# Side-chain changes in a minibinder against shikimate kinase

Target, shikimate kinase from Porphyromonas: MTPEDPRPIFLIGFSGVGKTTIGRHLAEMTGRTFVDTDAYIEKKYHSSITDMFACCGIDKFRKRETVILIELSQYKDLIIATGGGMPCTDNNIDIMKSRGTVVYLYNNMDSLTDRLEICKADRPLVAHLDKEGIRRYVEETLPKRELYYTQAHHTVDVSGMMTIEDEKRMAEHILSVLNTPKS

Starting binder, 69 residues: DKKLKKFKKLMPMLGKMRSDELMEAFMFFAKNFSLEELEKLYEKNSKKFSKSKKEFFQSIIEYVKEKKQ

The predicted pose of the binder on its target:
């Protein structure tokens, strides 16, 4: 059952917390279209993100992120998984909140550390670290990002989510939160 | 040197990074190496770099130059 508000639903949070998998389940359950902003920006600019940094640097990339955010916010019936840094740049969190519903997928430090360790082969910044190194990376990084993530309309605790069944249950919970009428 | 070890581990993996990981890698290099160190690293390693890695590294150098002004 899709939420009555047709504006985009933004899923924000740390990379590796399940934004893509939960987002795909939410899109399936609601009949909405799923968008990953990293994939969208590569399609729009016909270039890998690595090549965008190479060509034009970090500041131009940040501007391009804001351009695609504004474009995507004009569509209806989207589930948007943002890059983990997009909410933390400029006033992007305010743009998201003014143009759609923002859901922070919260993981406590233990849960995030566990998830990063499980998938570290695919996570270049932690691939070479042991579990204690991953915990320190999380301790250094997450509080800075949470200054922005906690500004979301909804915070949903996805700590301990490990299986596909867990991901489906969490998508159902998020949908329930989104469909709860204001009293 | 721990920053040099991290440099050596990250450079081969740039093409696999998501946007937030690339931002963190970029800022790690920009903040933890002086301009002189970055230029020296570029001189020593650039012939081994692909075109994309050369350009990525040069964008870091240009960023640091702009911040010094």
């Amino acid at each position: 059952m899709t939420p009555e508000d047709p504006r985009p639903i933004f899923l924000i949070g740390f990379s590796g917390v399940g934004k893509t998998t939960i987002g795909r389940h939410l899109a399936e359950m609601t009949g909405r279209t799923f968008v990953d902003t990293d994939a969208y920006i590569e399609k729009k600019y016909h270039s890998s993100i690595t090549d965008m940094f190479a060509c034009c640097g970090i500041d131009k990339f940040r501007k391009r992120e804001t351009v695609i955010l504004i474009e995507l916010s004009q569509y209806k019936d989207l589930i948007i998984a943002t890059g983990g840094g997009m909410p933390c740049t400029d006033n992007n969190i305010d743009i998201m909140k003014s143009r759609g519903t923002v859901v922070y997928l919260y993981n406590n430090m233990d849960s995030l550390t566990d998830r990063l360790e499980i998938c570290k082969a695919d996570r270049p910044l932690v691939a070479h670290l042991d579990k204690e190194g991953i915990r320190r990376y999380v301790e250094e990084t997450l509080p800075k990002r949470e200054l922005y993530y906690t500004q979301a309309h909804h915070t949903v605790d996805v700590s301990g989510m490990m299986t596909i069944e867990d991901e489906k249950r969490m998508a159902e919970h998020i949908l329930s939160v989104l469909n709860t009428p204001k009293s | 040197d721990k920053k040099l070890k991290k440099f050596k581990k990250l450079m081969p993996m740039l093409g696999k990074m998501r946007s937030d990981e690339l931002m963190e890698a970029f800022m790690f290099f920009a903040k933890n190496f002086s301009l002189e160190e970055l230029e020296k690293l570029y001189e020593k390693n650039s012939k081994k770099f692909s075109k994309s890695k050369k350009e990525f590294f040069q964008s870091i150098i240009e960023y640091v130059k702009e911040k010094k002004q």

The site had two main regions. Target residues I49 to F61 formed a largely nonpolar surface beside the acidic D36 and D38, facing binder helices 2 and 4. The target loop from R123 to H128, with Y137 and R145 nearby, faced helix 1, the loop after it and the start of helix 2.

All structures and binding effects were predicted from computer-generated interfaces, and none was measured. Each variant was made from the best design so far, called the baseline, and compared with it. Mutations always refer to the binder.

## Helix 1 and the adjoining loop

K9Y left predicted binding about unchanged relative to the baseline. Tyrosine lay against target H128, as lysine had. Binder R18 moved away from the like-charged target R123 and formed a salt bridge with target D38, while binder M13 lost contact with target A127. The mutation was not kept.

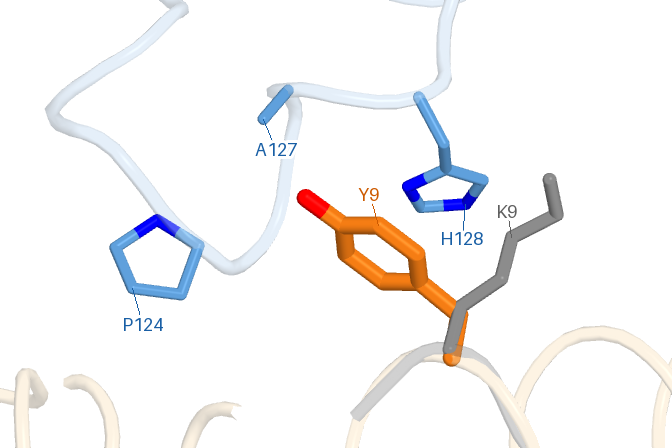
K9Y near target P124, A127 and H128, with the old side chain gray, the new one orange and target residues blue. In every panel, a dashed line is a polar contact in that particular model; the text follows the consensus of the predictions, so the two can differ.

L14H lowered predicted affinity and was dropped. The backbone of binder L14 had hydrogen-bonded to target T50, whereas histidine made no stable contact. Binder M13 also left target P124 and A127, and binder E24 lost its hydrogen bond to target Y137. A side chain can influence a backbone bond by positioning the chain, so leucine may have helped shape this loop.

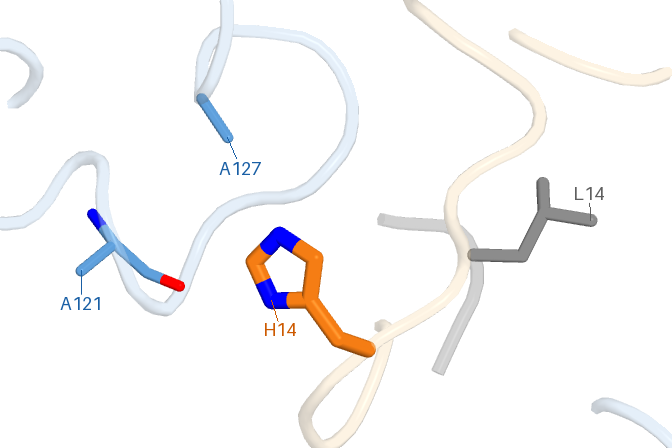
L14H with target A121 and A127, the old binder superimposed on the new pose.

L14G with F26Y produced much looser predicted binding, and both were discarded. Glycine only grazed target T50, without the backbone bond, and the link from binder E24 to target Y137 was again lost. In helix 2, tyrosine kept the phenylalanine's contacts with target F53 and I58. A more flexible loop was a plausible cause, although the added hydroxyl may also have contributed.

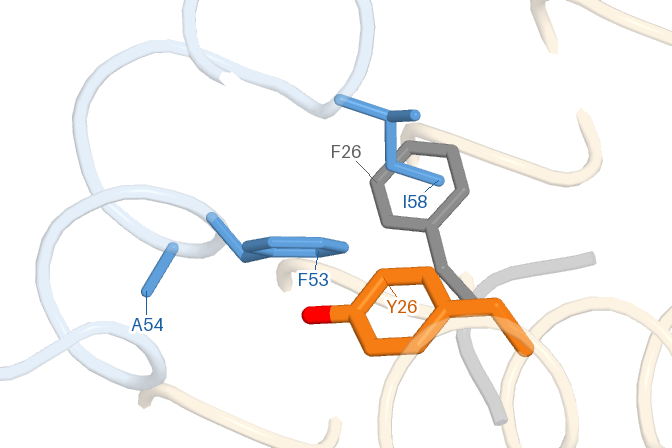
F26Y beside target F53, A54 and I58.

## The surfaces around target F53 and D38

With S59Q, predicted binding improved. Serine in helix 4 had hydrogen-bonded to the backbone of target F53. The longer glutamine bonded instead to the backbone of target C55 and rested against A54, C56 and G57. Its reach and amide group probably suited this exposed turn. Binder R18 also paired with target D38, but that had happened with K9Y without a net gain. S59Q entered the baseline.

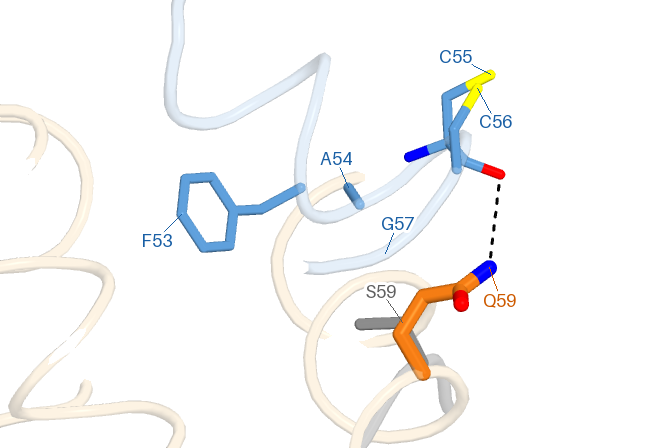
S59Q with target F53, A54, C55, C56 and G57.

K16M, M23Y and Q59V together appeared to compromise binding severely in the prediction. Position 16 stayed peripheral. Tyrosine at 23 kept target I58 and reached R62, but gave up the methionine's contacts with F53 and F61. Valine at 59, which has no polar side-chain group, lost the bond to target C55 and the contact with C56. Either set of losses could have mattered, and the baseline stood.

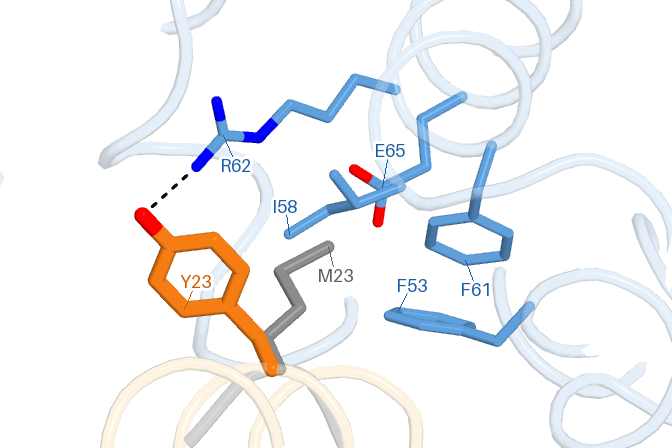
M23Y among target F53, I58, F61, R62 and E65.

G15T with R18F greatly weakened predicted binding and was not retained. No reliable pose emerged, so the new contacts were unknown. In the baseline, binder R18 formed salt bridges with target D36 and D38, which phenylalanine cannot do. Binder G15 had hardly met the target, but threonine may have restricted a loop conformation open to glycine.

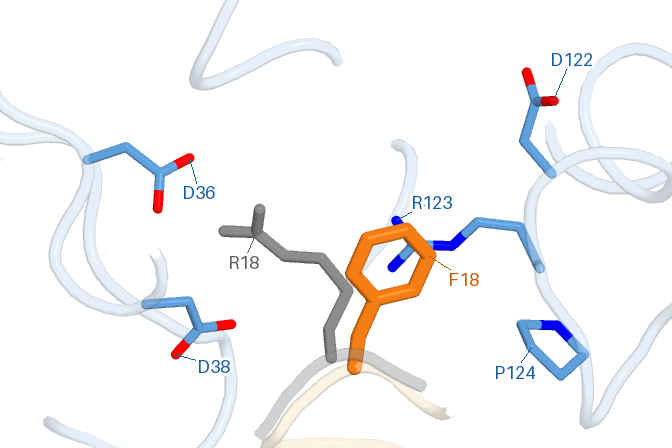
R18F with target D36, D38, D122, R123 and P124.

S19Y with F56S sharply lowered predicted affinity and was also dropped. The complex could not be modelled with confidence. Binder S19 had fitted against target I49 and F61 while bonding to D38 through both backbone and side chain, so tyrosine may have been too large. Serine at 56 also removed a ring that had covered target F53 and A54.

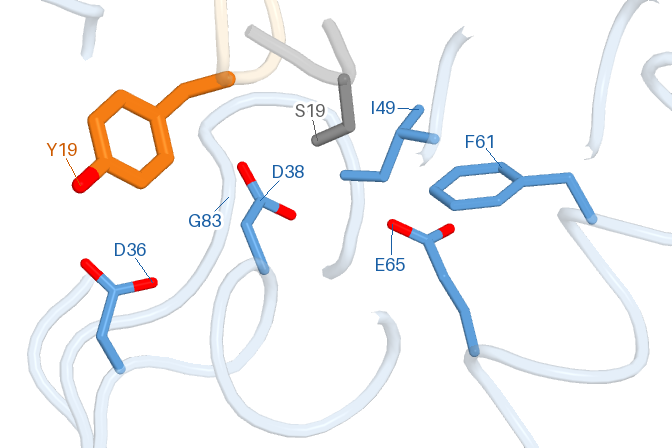
S19Y with target D36, D38, I49, F61, E65 and G83.

E55V produced far looser predicted binding and was rejected. Valine still touched target A54, as glutamate had. The losses came a helical turn away, where binder Q59 gave up its hydrogen bond to target C55 and its packing against A54 and C56. Valine branches close to the backbone and is a poor helix former, so it may have disturbed the placement of helix 4.

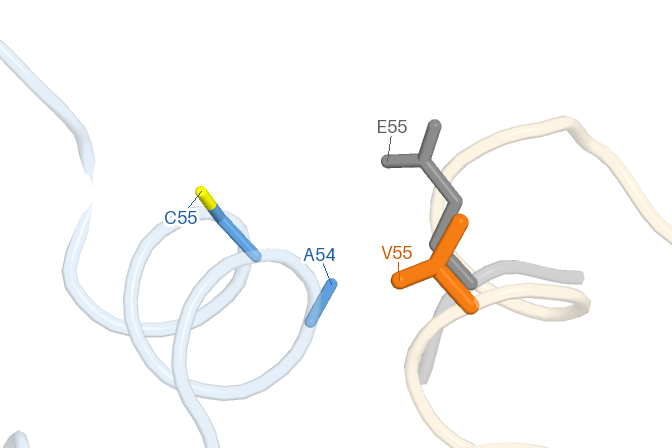
E55V beside target A54 and C55.

With M23A and E62K, predicted binding improved, and both joined the baseline. Alanine kept only target F53 from the methionine's contacts with F53, I58 and F61. Neither glutamate nor lysine at 62 made a lasting target contact, so the contacts did not explain the gain. Relief of crowding or a more favorable charge near the acidic target residues was possible, but the two effects were not separated.

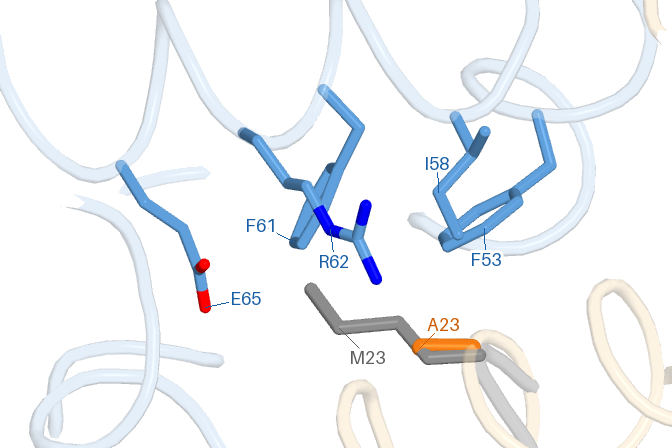
M23A among target F53, I58, F61, R62 and E65.

G15D, F26L and M27I appeared strongly detrimental to predicted binding and were not kept. Aspartate at 15 remained marginal to target T50. Leucine at 26 kept target I58 but lost F53, and isoleucine at 27 lost the methionine's contact with I58. Binder Q59 slipped off target C56, and binder E66 approached the like-charged target D59. Thinner nonpolar packing probably accounted for part of the decline.

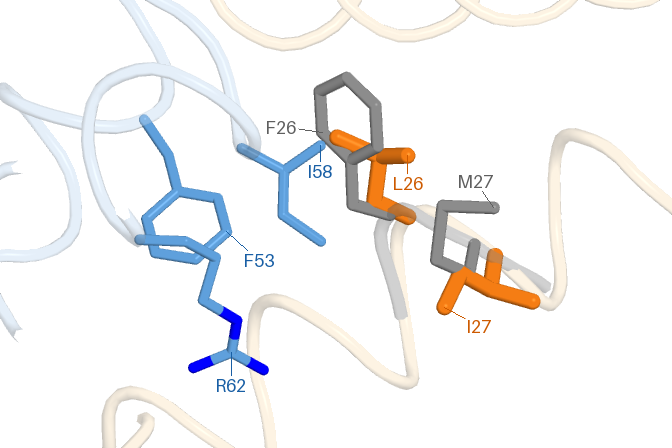
F26L and M27I with target F53, I58 and R62.

L10I with F56G greatly weakened predicted binding, and the baseline was retained. There was no dependable pose to inspect. Binder L10 had touched target L125, and isoleucine was a modest change in chemistry. Glycine at 56 both removed the ring over target F53 and A54 and was likely to destabilize helix 4. This made F56G the stronger suspect, though it was not tested alone.

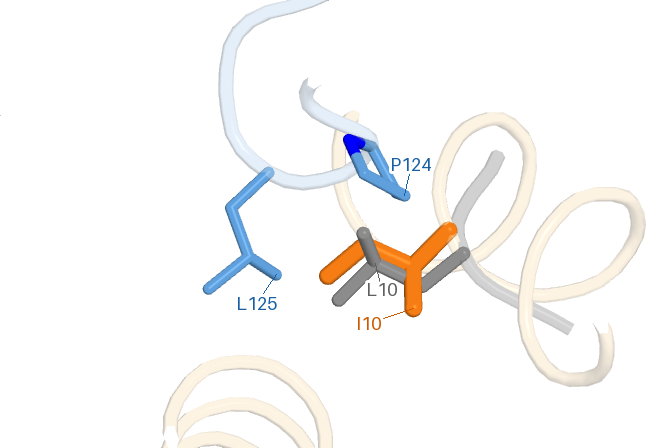
L10I beside target P124 and L125.

S19A with F26Y lowered predicted affinity and was set aside. Alanine preserved the backbone bond to target D38 and the packing against I49 and F61, but lacked serine's hydroxyl bond to D38. Tyrosine again kept target F53 and I58, and binder D20 gained a bond to the backbone of target G84. The missing serine hydroxyl was the visible loss, but a cost from F26Y could not be excluded.

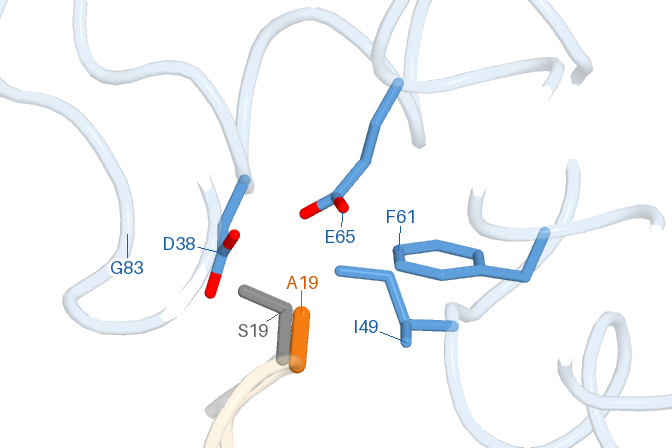
S19A with target D38, I49, F61, E65 and G83.

## The target's P124 loop and the contacts of helix 4

L10V with E55A produced roughly equivalent predicted binding and was not adopted. Position 10 shifted from target L125 to P124, while alanine at 55 kept target A54. Binder K6 reached target H128 and binder E21 paired with target R123, but binder D20 lost packing against target R145. Helix-favoring alanine left the contacts of binder Q59 intact, suggesting that the cost of E55V had come from valine's shape more than from the lost charge.

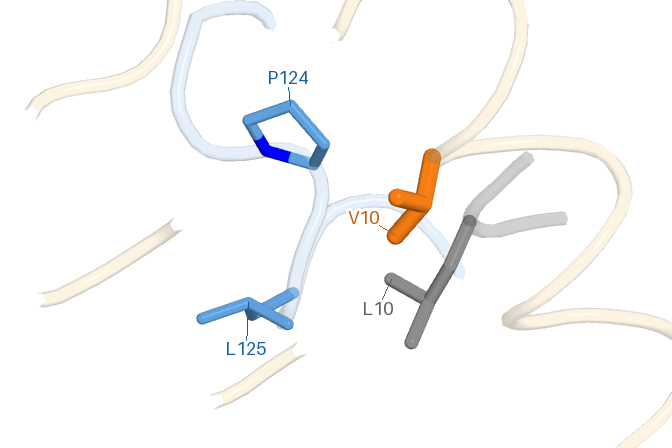
L10V beside target P124 and L125.

With M13I and E24T, predicted binding weakened, and neither was kept. Isoleucine retained target P124 but not A127. Binder E24 had hydrogen-bonded to target Y137 and formed a salt bridge with R145, whereas the short, neutral threonine reached only L125. Binder D20 also lost packing against target R145. Removing the long acidic side chain was the likelier cause.

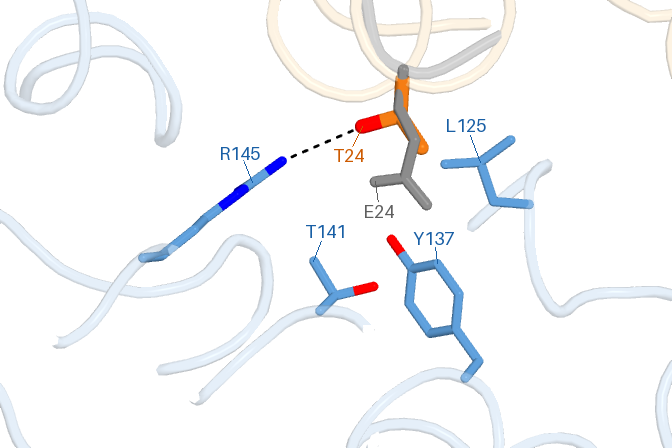
E24T with target L125, Y137, T141 and R145.

K3V, K9F and F49Y appeared neutral in the prediction and were not carried forward. Binder positions 3 and 49 had no persistent target contact before or after. Phenylalanine at 9 lay against target H128, as lysine and tyrosine had, suggesting that this contact did not need a charge.

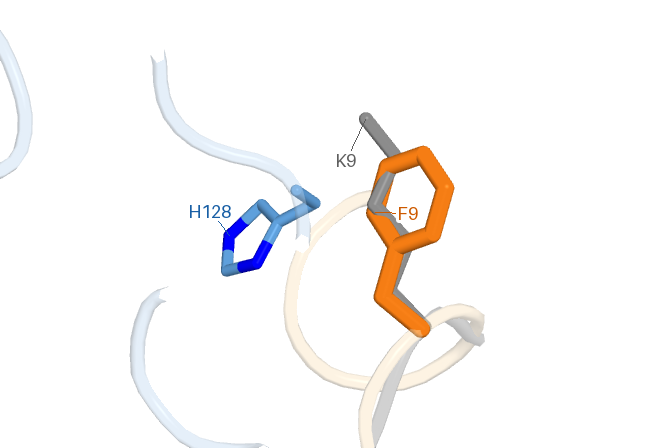
K9F beside target H128.

E21D, Q59A and Y63K greatly weakened predicted binding and were discarded. Aspartate at 21 kept target L125 and gained a salt bridge with R123. Lysine at 63 exchanged the tyrosine's packing on target I58 for a salt bridge with D59. Alanine at 59 lost the glutamine's backbone-directed hydrogen bonding and only brushed target F53 and A54. The new charge pairs evidently did not compensate, perhaps because water competes well for exposed charges.

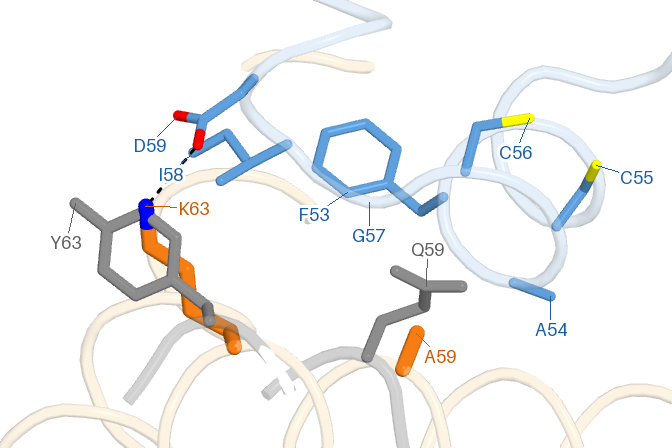
Q59A and Y63K with target F53, A54, C55, C56, G57, I58 and D59.

K9F with M13Q kept predicted affinity near the baseline and was not adopted. Phenylalanine touched target A127 as well as H128, while glutamine kept P124 and gave up the methionine's contact with A127. One residue may have compensated for the other, or the A127 contact may have mattered little.

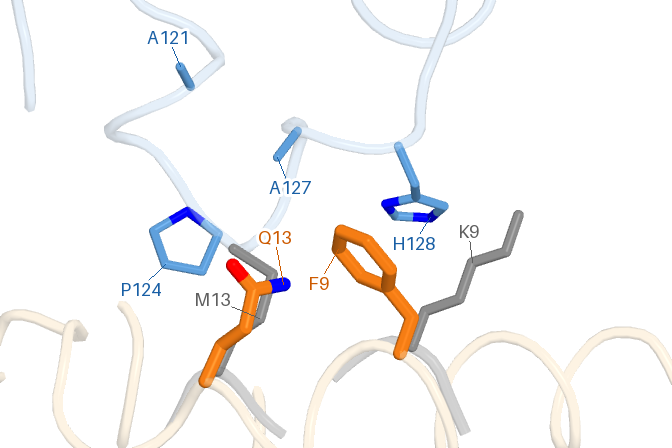
M13Q and K9F with target A121, P124, A127 and H128.

K9Y, L10Y and S52T produced tighter predicted binding and became the baseline. Each kept its predecessor's partner: Y9 lay against target H128, Y10 against L125, and T52 hydrogen-bonded to D51. Binder M17 newly touched target L125, perhaps reflecting closer packing around that loop. K9Y alone had been neutral on an earlier baseline, which pointed toward the other mutations or the combination without isolating a cause.

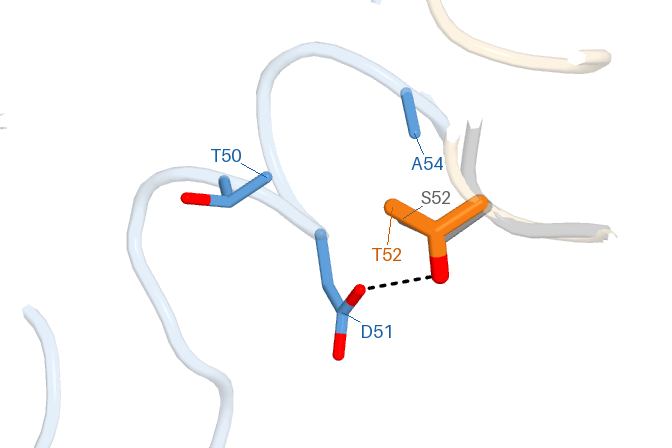
S52T with target T50, D51 and A54.

## The resulting interface

The best design carried K9Y, L10Y, M23A, S52T, S59Q and E62K. It had a confidently modelled interface and was predicted to bind far better than the starting binder.

Final binder: DKKLKKFKYYMPMLGKMRSDELAEAFMFFAKNFSLEELEKLYEKNSKKFSKTKKEFFQQIIKYVKEKKQ

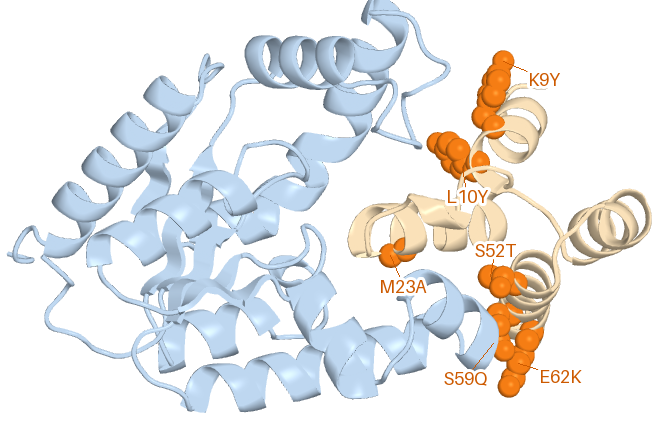
The whole final complex, with the target pale blue, the binder pale orange and side chains that differ from the start as orange spheres.

The predictions favored nonpolar cover over target F53, A54 and I58, supplied by binder F26, M27, F56 and Y63, with a small alanine accepted at 23. They favored glutamine at 59 to reach the target backbone at C55, and leucine at 14 in the loop meeting target T50. Polar contacts were best left matched: binder R18 to target D36 and D38, the small hydroxyl-bearing S19 to D38, and the acidic D20 and E24 to R145, with E24 also reaching Y137. Tyrosines at 9 and 10 suited the target loop when accompanied by T52, although positions 9, 10 and 13 tolerated several side chains.

The clearest changes to avoid, each tested alone, were histidine at 14 and valine at 55. With less certainty, because the mutations came in groups, the predictions also disfavored bulky rings at 19 or 23, replacing G15, R18 or F26, shortening E24 or Q59, and removing the aromatic side chains at 56 or 63.